Designing an antibody Fv against a plasmid stabilization protein

How can antibody loops cover a largely helical surface where nonpolar side chains lie among charged and polar ones? Burying the former is favorable, while burying the latter without partners is costly. Our target, a plasmid stabilization protein from Pasteurellaceae, poses this problem. All structures and outcomes here are computed rather than measured.

Target sequence: MAKPWVVTDKARKNIAKILDDVVEYTSHTETGIRLYNELVEKFNLIGMLPKCGKLRADQMGTREVFARSYRIVYQEFDDHIKILTVIHSRQFYPPRVKR

Starting Fv: VH: QVQLQQSDAELVKPGASVKISCKASGYNFGVNIFHWAKQKPEQGLEWIGYILAQLELTKYNEKFKGKATLTADKSSSTAYMQLNSLTSEDSAVYFCKRVESDHWGQGTTLTVSS VL: DIQMTQSPASLSVSVGETVTITCRASENIKRYVAWYQQKQGKSPQLLVYAADKLVDGVPSRFSGSGSGTQYSLKINSLQSEDFGSYYCQHSSSFRLTFGGGTRLEIK

Backbone model:
């Protein structure tokens, strides 16, 4: 059975801003509704296949998948999935420090 | 077709809390935005806020921050609005509405009386 | 936030007259305007969306118009069932903004 998923407060704020920005840029609420659907579908997929995302080398126990150009970072727990952040794919997560 | 059924009228005392429900029937509850609005007698409509049900992502009109709390239950296709610290100024009809459509609930009358 | 200023607040008119209700936005809202009719004791009912598109089943005596910051709802040859309240509404970033409403009463 699929694991239920939850979003962190950080991820919730990320998603709210992304949806607001998409609607404002296109001047169409439908674009925001469509993106909301795609994000939810991807979270459901993660619940069904928790290991579908690529492991992140810089954060132990976290994985990532993409919906359009948006990176979804999540962590699998025994009884659920936690969506940690949703960011545009050109942003680092976490910010990288000097090499 | 989507239908929105709201909970029954409430008569409550000042200082109490109330939780109004809005049950969607029809297609896919979790892909829609539920709005809530307030209408006092002989007054216009005021937007309270919205919720994206699957994410429980909320936005509020500043006037209603602290007064209203929006939640949702994915499994029952039901959105909820809790109103806290009720006063006579909260006596109104409250509507739920799906985003950008004419799918409004029938309204829930709240009367706050000593 | 965008403000919607609706006028007039009320009108007293006779059956058969033509009525125009206006809504002014504080900024260009790109024709993202809806008009609702609300009968006493009932939920609002959508008449017009996208400034000038009539909902199926709404009588053709209703029409919407406007662009930029100025929008109007016109009711030609008013019928007895048209009395009630009317609201304009704009939405942006999922936030809703209602005009103050227009109460249309029998003269």

The prefixes H: and L: mark the binder's heavy and light chains, each numbered sequentially; unprefixed residues belong to the target. Each design is built on and compared with the reference, the best so far.

1. What happens to binding when the starting Fv carries H:G30T/H:V31N/H:E100D? Prediction: it probably stays level, so the reference stands. H:T30 loses glycine's backbone hydrogen bond to Y36, and H:N31 only grazes N37, where valine packs. Neither acid at H:100 makes steady contact. The lost contacts appear dispensable here.

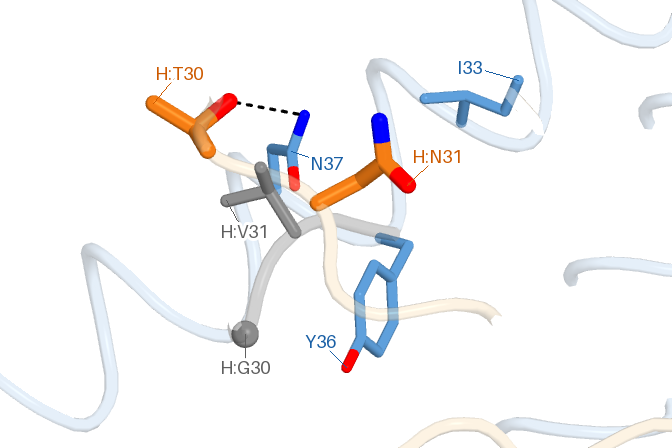
H:G30T and H:V31N beside I33, Y36 and N37, with old side chains gray, new ones orange and target residues blue. The close-ups each come from a single predicted structure, whose polar contacts are dashed; a bond that most other predictions lack is treated as absent in the text.

2. Is H:G30P/H:L55V a gain-of-affinity pair? Prediction: yes, modelled affinity improves, and this becomes the reference. H:P30 trades the backbone bond to Y36 for packing against N37. H:V55 keeps leucine's contacts with W5 and Y36 and its backbone bond to R12, but meets V7 instead of I15 and F43. Proline may stiffen its loop, or valine may fit this nonpolar patch better.

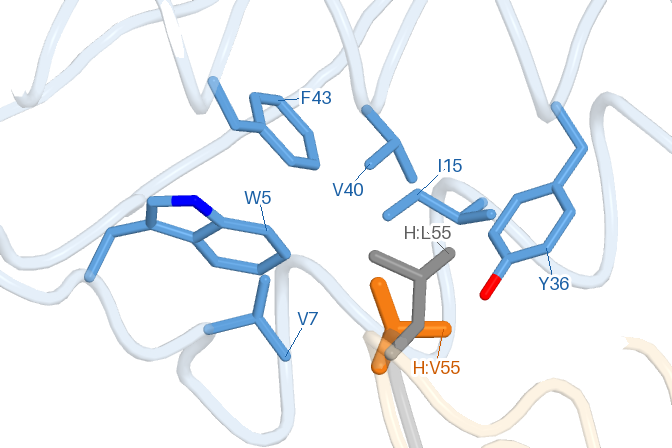
H:L55V among W5, V7, I15, Y36 and F43.

3. What happens to binding in the H:P30I/H:L52V/L:S93Y design? Prediction: it likely falls sharply. In the reference, H:P30 rests on N37, H:L52 packs against Y36, and L:S93 skims D20, V23 and T29. The mutant cannot be placed reliably on the target, so its contacts offer no explanation.

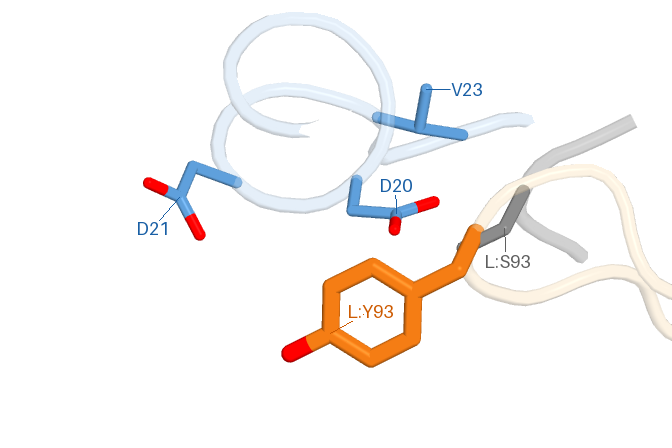
L:S93Y near D20, D21 and V23.

4. True or false: relative to the reference, L:S92G/L:F94K would favor binding? Prediction: false; it is expected to disfavor binding strongly. L:F94 lies against L19, T29, G32 and I33. Lysine keeps only T29 and forms a salt bridge with D20, probably poor compensation for the ring's nonpolar packing. L:92 hardly reaches the target either way.

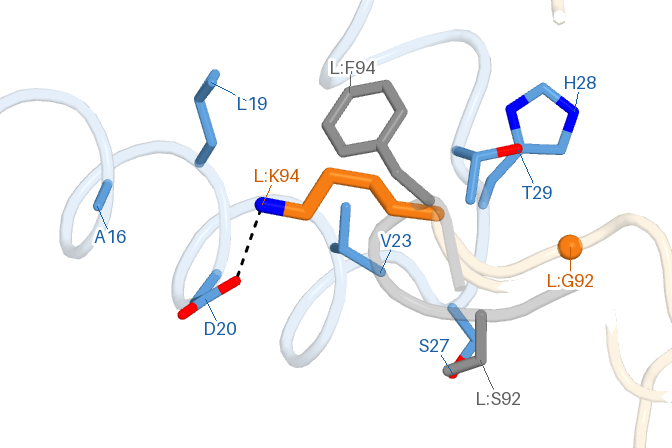
L:S92G and L:F94K with L19, D20, V23 and T29.

5. Would swapping the reference for H:L57V/L:S92K improve our hit? Prediction: yes, a computed improvement, and we carry both forward. H:V57 preserves leucine's packing against R12, I15 and A16. L:K92 turns a marginal contact into a salt bridge with E24, while H:V55 reaches F43 and L:S93 engages D20. The charge pairing plausibly helps, though neither mutation is tested alone.

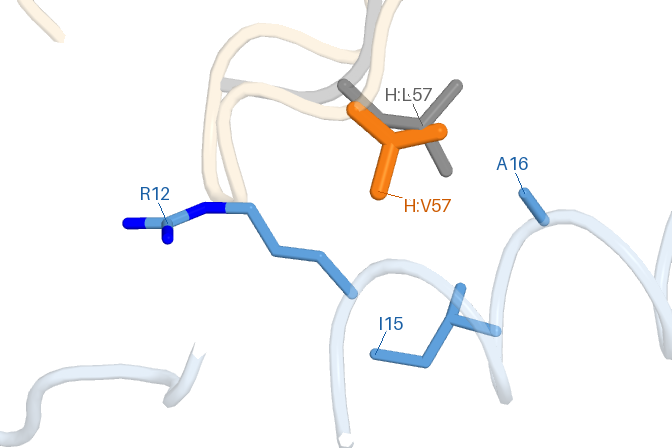
H:L57V beside R12, I15 and A16.

6. Could you tell me whether H:Q54M tends to improve or spoil binding? Prediction: it seems to do neither, so glutamine stays. Methionine retains the V40 contact and backbone bond to Y36, replacing the other Y36 hydrogen bond with packing against Y36 and W5. Gains and losses, here and elsewhere, apparently cancel.

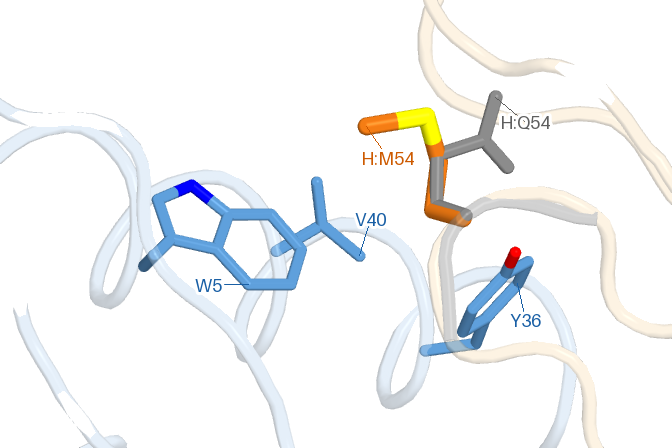
H:Q54M with W5, Y36 and V40.

7. What happens to binding when the binder carries H:P30I/H:K59I/L:F94P? Prediction: it probably deteriorates greatly. H:I59 forfeits lysine's salt bridge with D20, and L:P94 holds V23 but gives up T29, G32 and I33. H:30 remains peripheral. Losing either the charge pair or the aromatic cover could account for the fall.

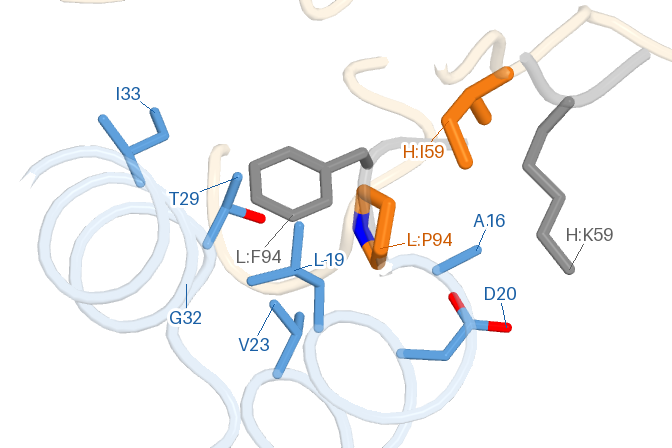
H:K59I and L:F94P near D20, V23, T29 and I33.

8. Does H:L52R/H:V55A bring a gain in affinity? Prediction: no, modelled affinity drops steeply. Both original side chains lean on Y36, and H:V55 also meets W5, V7 and F43. No dependable bound arrangement emerges for the mutant, so we can only suspect that this nonpolar region resists arginine's charge or is underfilled by alanine.

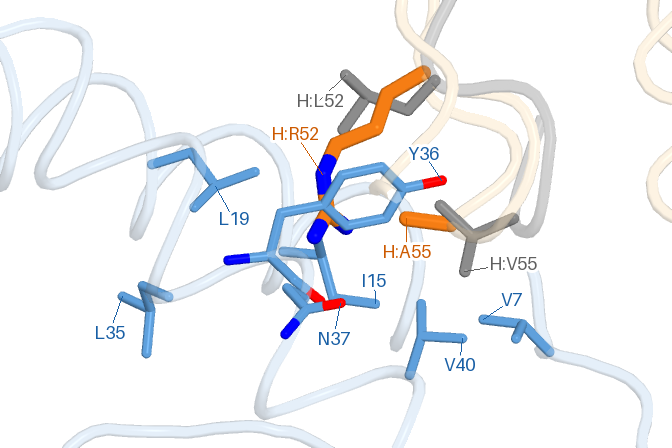
H:L52R and H:V55A laid onto the reference's pose, near V7, I15 and Y36.

9. What happens to binding in the H:V57M design? Prediction: it likely goes far down. Methionine still meets R12 and A16 but misses I15. Contacts of H:V55 with F43 and L:S93 with D20 also vanish, although design 6 loses those without penalty. Since leucine and valine both serve at H:57, a branched side chain may sit better against this helix than a long, flexible one.

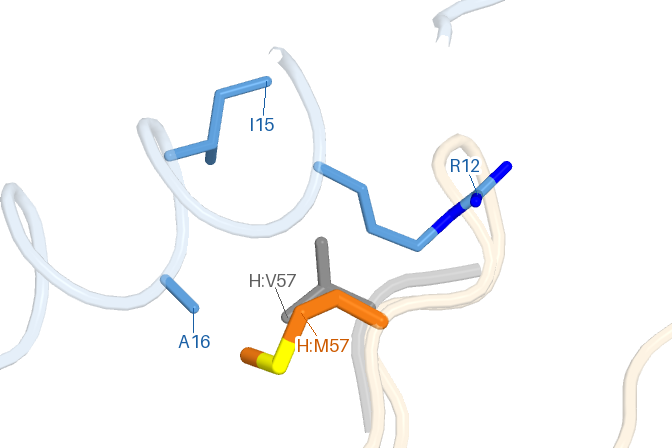
H:V57M alongside R12, I15 and A16.

10. True or false: L:Y32Q would favor binding over the reference? Prediction: true, and glutamine is carried forward. It keeps tyrosine's packing against S27 but loses the hydrogen bond to that residue's backbone, while L:K30 gains packing there. A slimmer polar side chain may suit this target loop, but the contacts do not clearly explain the gain.

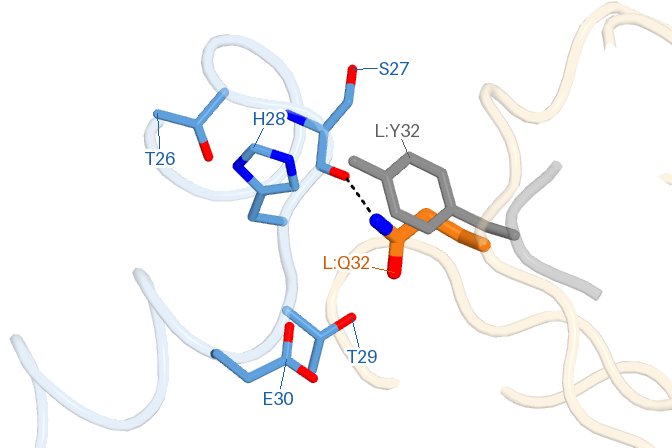
L:Y32Q next to S27, H28 and T29.

11. Would exchanging the reference for H:V31S/H:E56G/H:V99H improve our hit? Prediction: yes, a modelled improvement, giving a new reference. H:S31 replaces packing against Y36, N37 and V40 with a hydrogen bond to N37. H:H99 keeps valine's I33 contact and adds packing and a hydrogen bond with T29. H:56 merely brushes R12 before and after. Pairing polar groups may be the benefit, though no single mutation can take the credit.

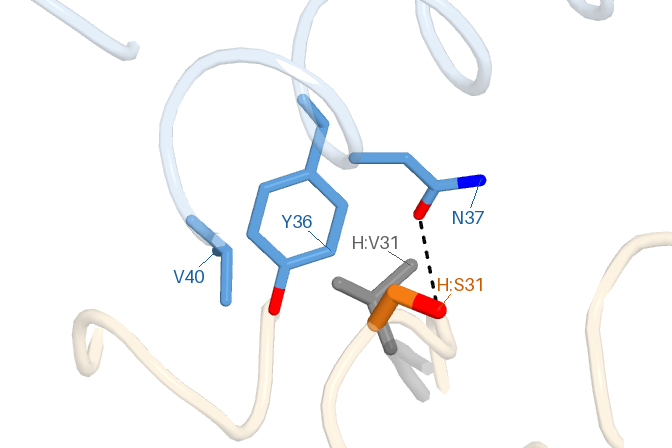
H:V31S beside Y36, N37 and V40.

12. Can you say whether H:A53V tends to improve or spoil binding? Prediction: apparently neither, so alanine remains. Both side chains only graze Y36, and the extra carbons presumably find little to cover.

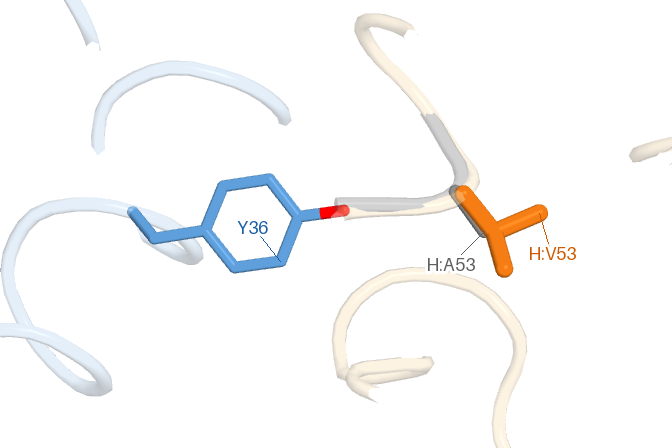
H:A53V near Y36.

13. What happens to binding with H:T58A/L:D52S/L:F94Y? Prediction: it probably deteriorates. H:58 and L:52 make no lasting target contact in either form. L:Y94 keeps V23 and T29, adding L19 and a hydrogen bond to the T29 backbone, but loses G32 and I33. Accommodating the hydroxyl may shift the ring unfavorably, although the other mutations could act indirectly.

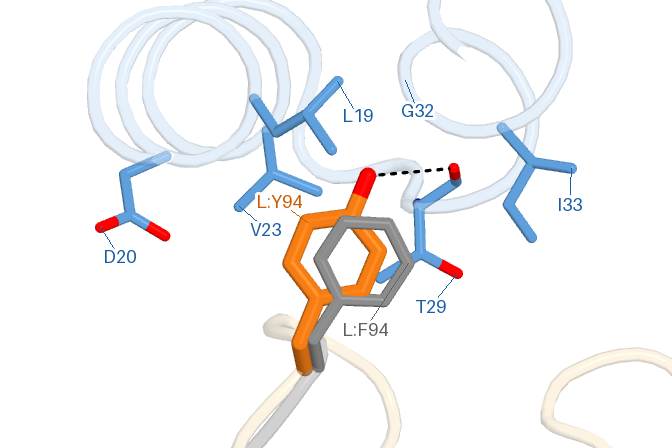
L:F94Y among L19, V23, T29, G32 and I33.

14. Is L:S93G/L:F94Y a gain-of-affinity combination? Prediction: no, it reduces computed affinity. L:93 stays at the fringe, while tyrosine again gains L19 and loses I33, this time keeping G32. Two setbacks sharing L:F94Y suggest that this patch prefers phenylalanine, though neither isolates the mutation.

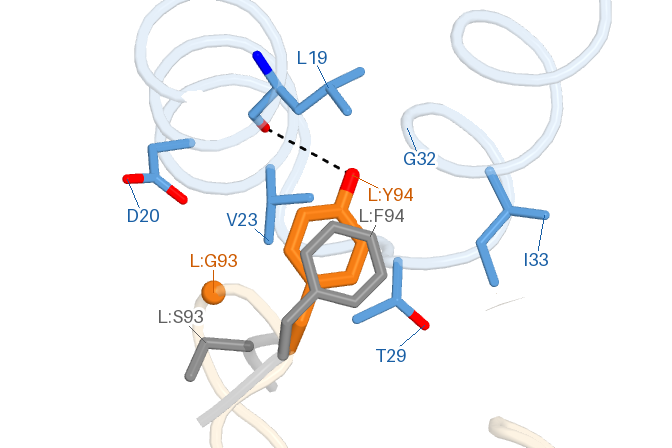
L:S93G and L:F94Y with L19, D20, V23 and I33.

15. What happens to binding in the H:I33V/H:A53V design? Prediction: it likely stays put, as does the reference. Shortening H:I33 removes its packing against Y36, while H:V53 gains a backbone bond to that tyrosine. As H:A53V alone is neutral, the smaller H:33 side chain seems tolerated too.

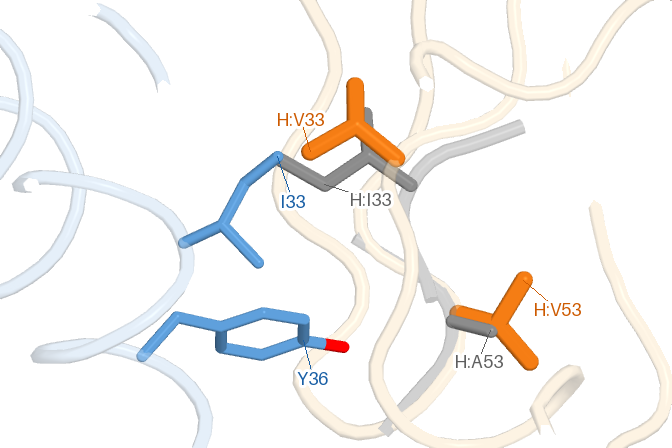
H:I33V and H:A53V beside the target's I33 and Y36.

The best overall is design 11, with a confidently modelled interface and far better predicted binding than the start. It carries H:G30P/H:V31S/H:L55V/H:E56G/H:L57V/H:V99H and L:Y32Q/L:S92K.

Final Fv: VH: QVQLQQSDAELVKPGASVKISCKASGYNFPSNIFHWAKQKPEQGLEWIGYILAQVGVTKYNEKFKGKATLTADKSSSTAYMQLNSLTSEDSAVYFCKRHESDHWGQGTTLTVSS VL: DIQMTQSPASLSVSVGETVTITCRASENIKRQVAWYQQKQGKSPQLLVYAADKLVDGVPSRFSGSGSGTQYSLKINSLQSEDFGSYYCQHSKSFRLTFGGGTRLEIK

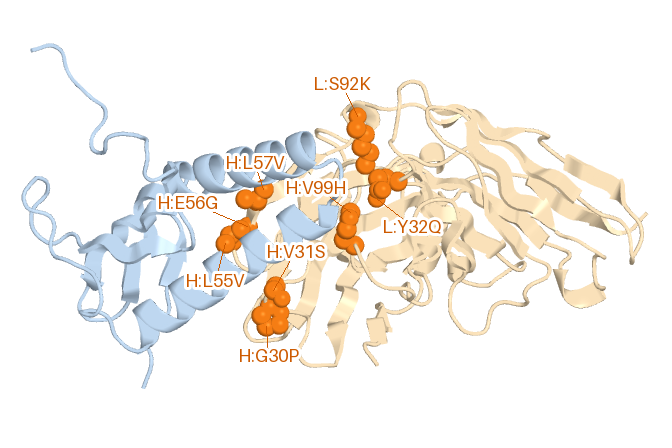
The final complex, with the target pale blue, the binder pale orange and side chains that differ from the start as orange spheres.

What, then, does this target want? The predictions favor branched nonpolar side chains in the second heavy-chain loop: H:L52 against Y36, H:V55 among W5, V7, I15 and Y36, and H:V57 against R12 and A16. Nearby, H:54 accepts glutamine or methionine. They also favor phenylalanine at L:94, covering V23, T29, G32 and I33.

Around these patches, they favor polar partners: H:S31 for N37, H:H99 for T29, and L:Q32, which hydrogen-bonds to H28 in the final model. L:K92 ends up against S27, so its earlier salt bridge may be inessential. Of the retained mutations, only L:Y32Q is tested alone.

The predictions argue directly against methionine at H:57. Less certainly, because the mutations come in groups, they discourage replacing L:F94, removing the charge at H:59, or combining arginine at H:52 with alanine at H:55.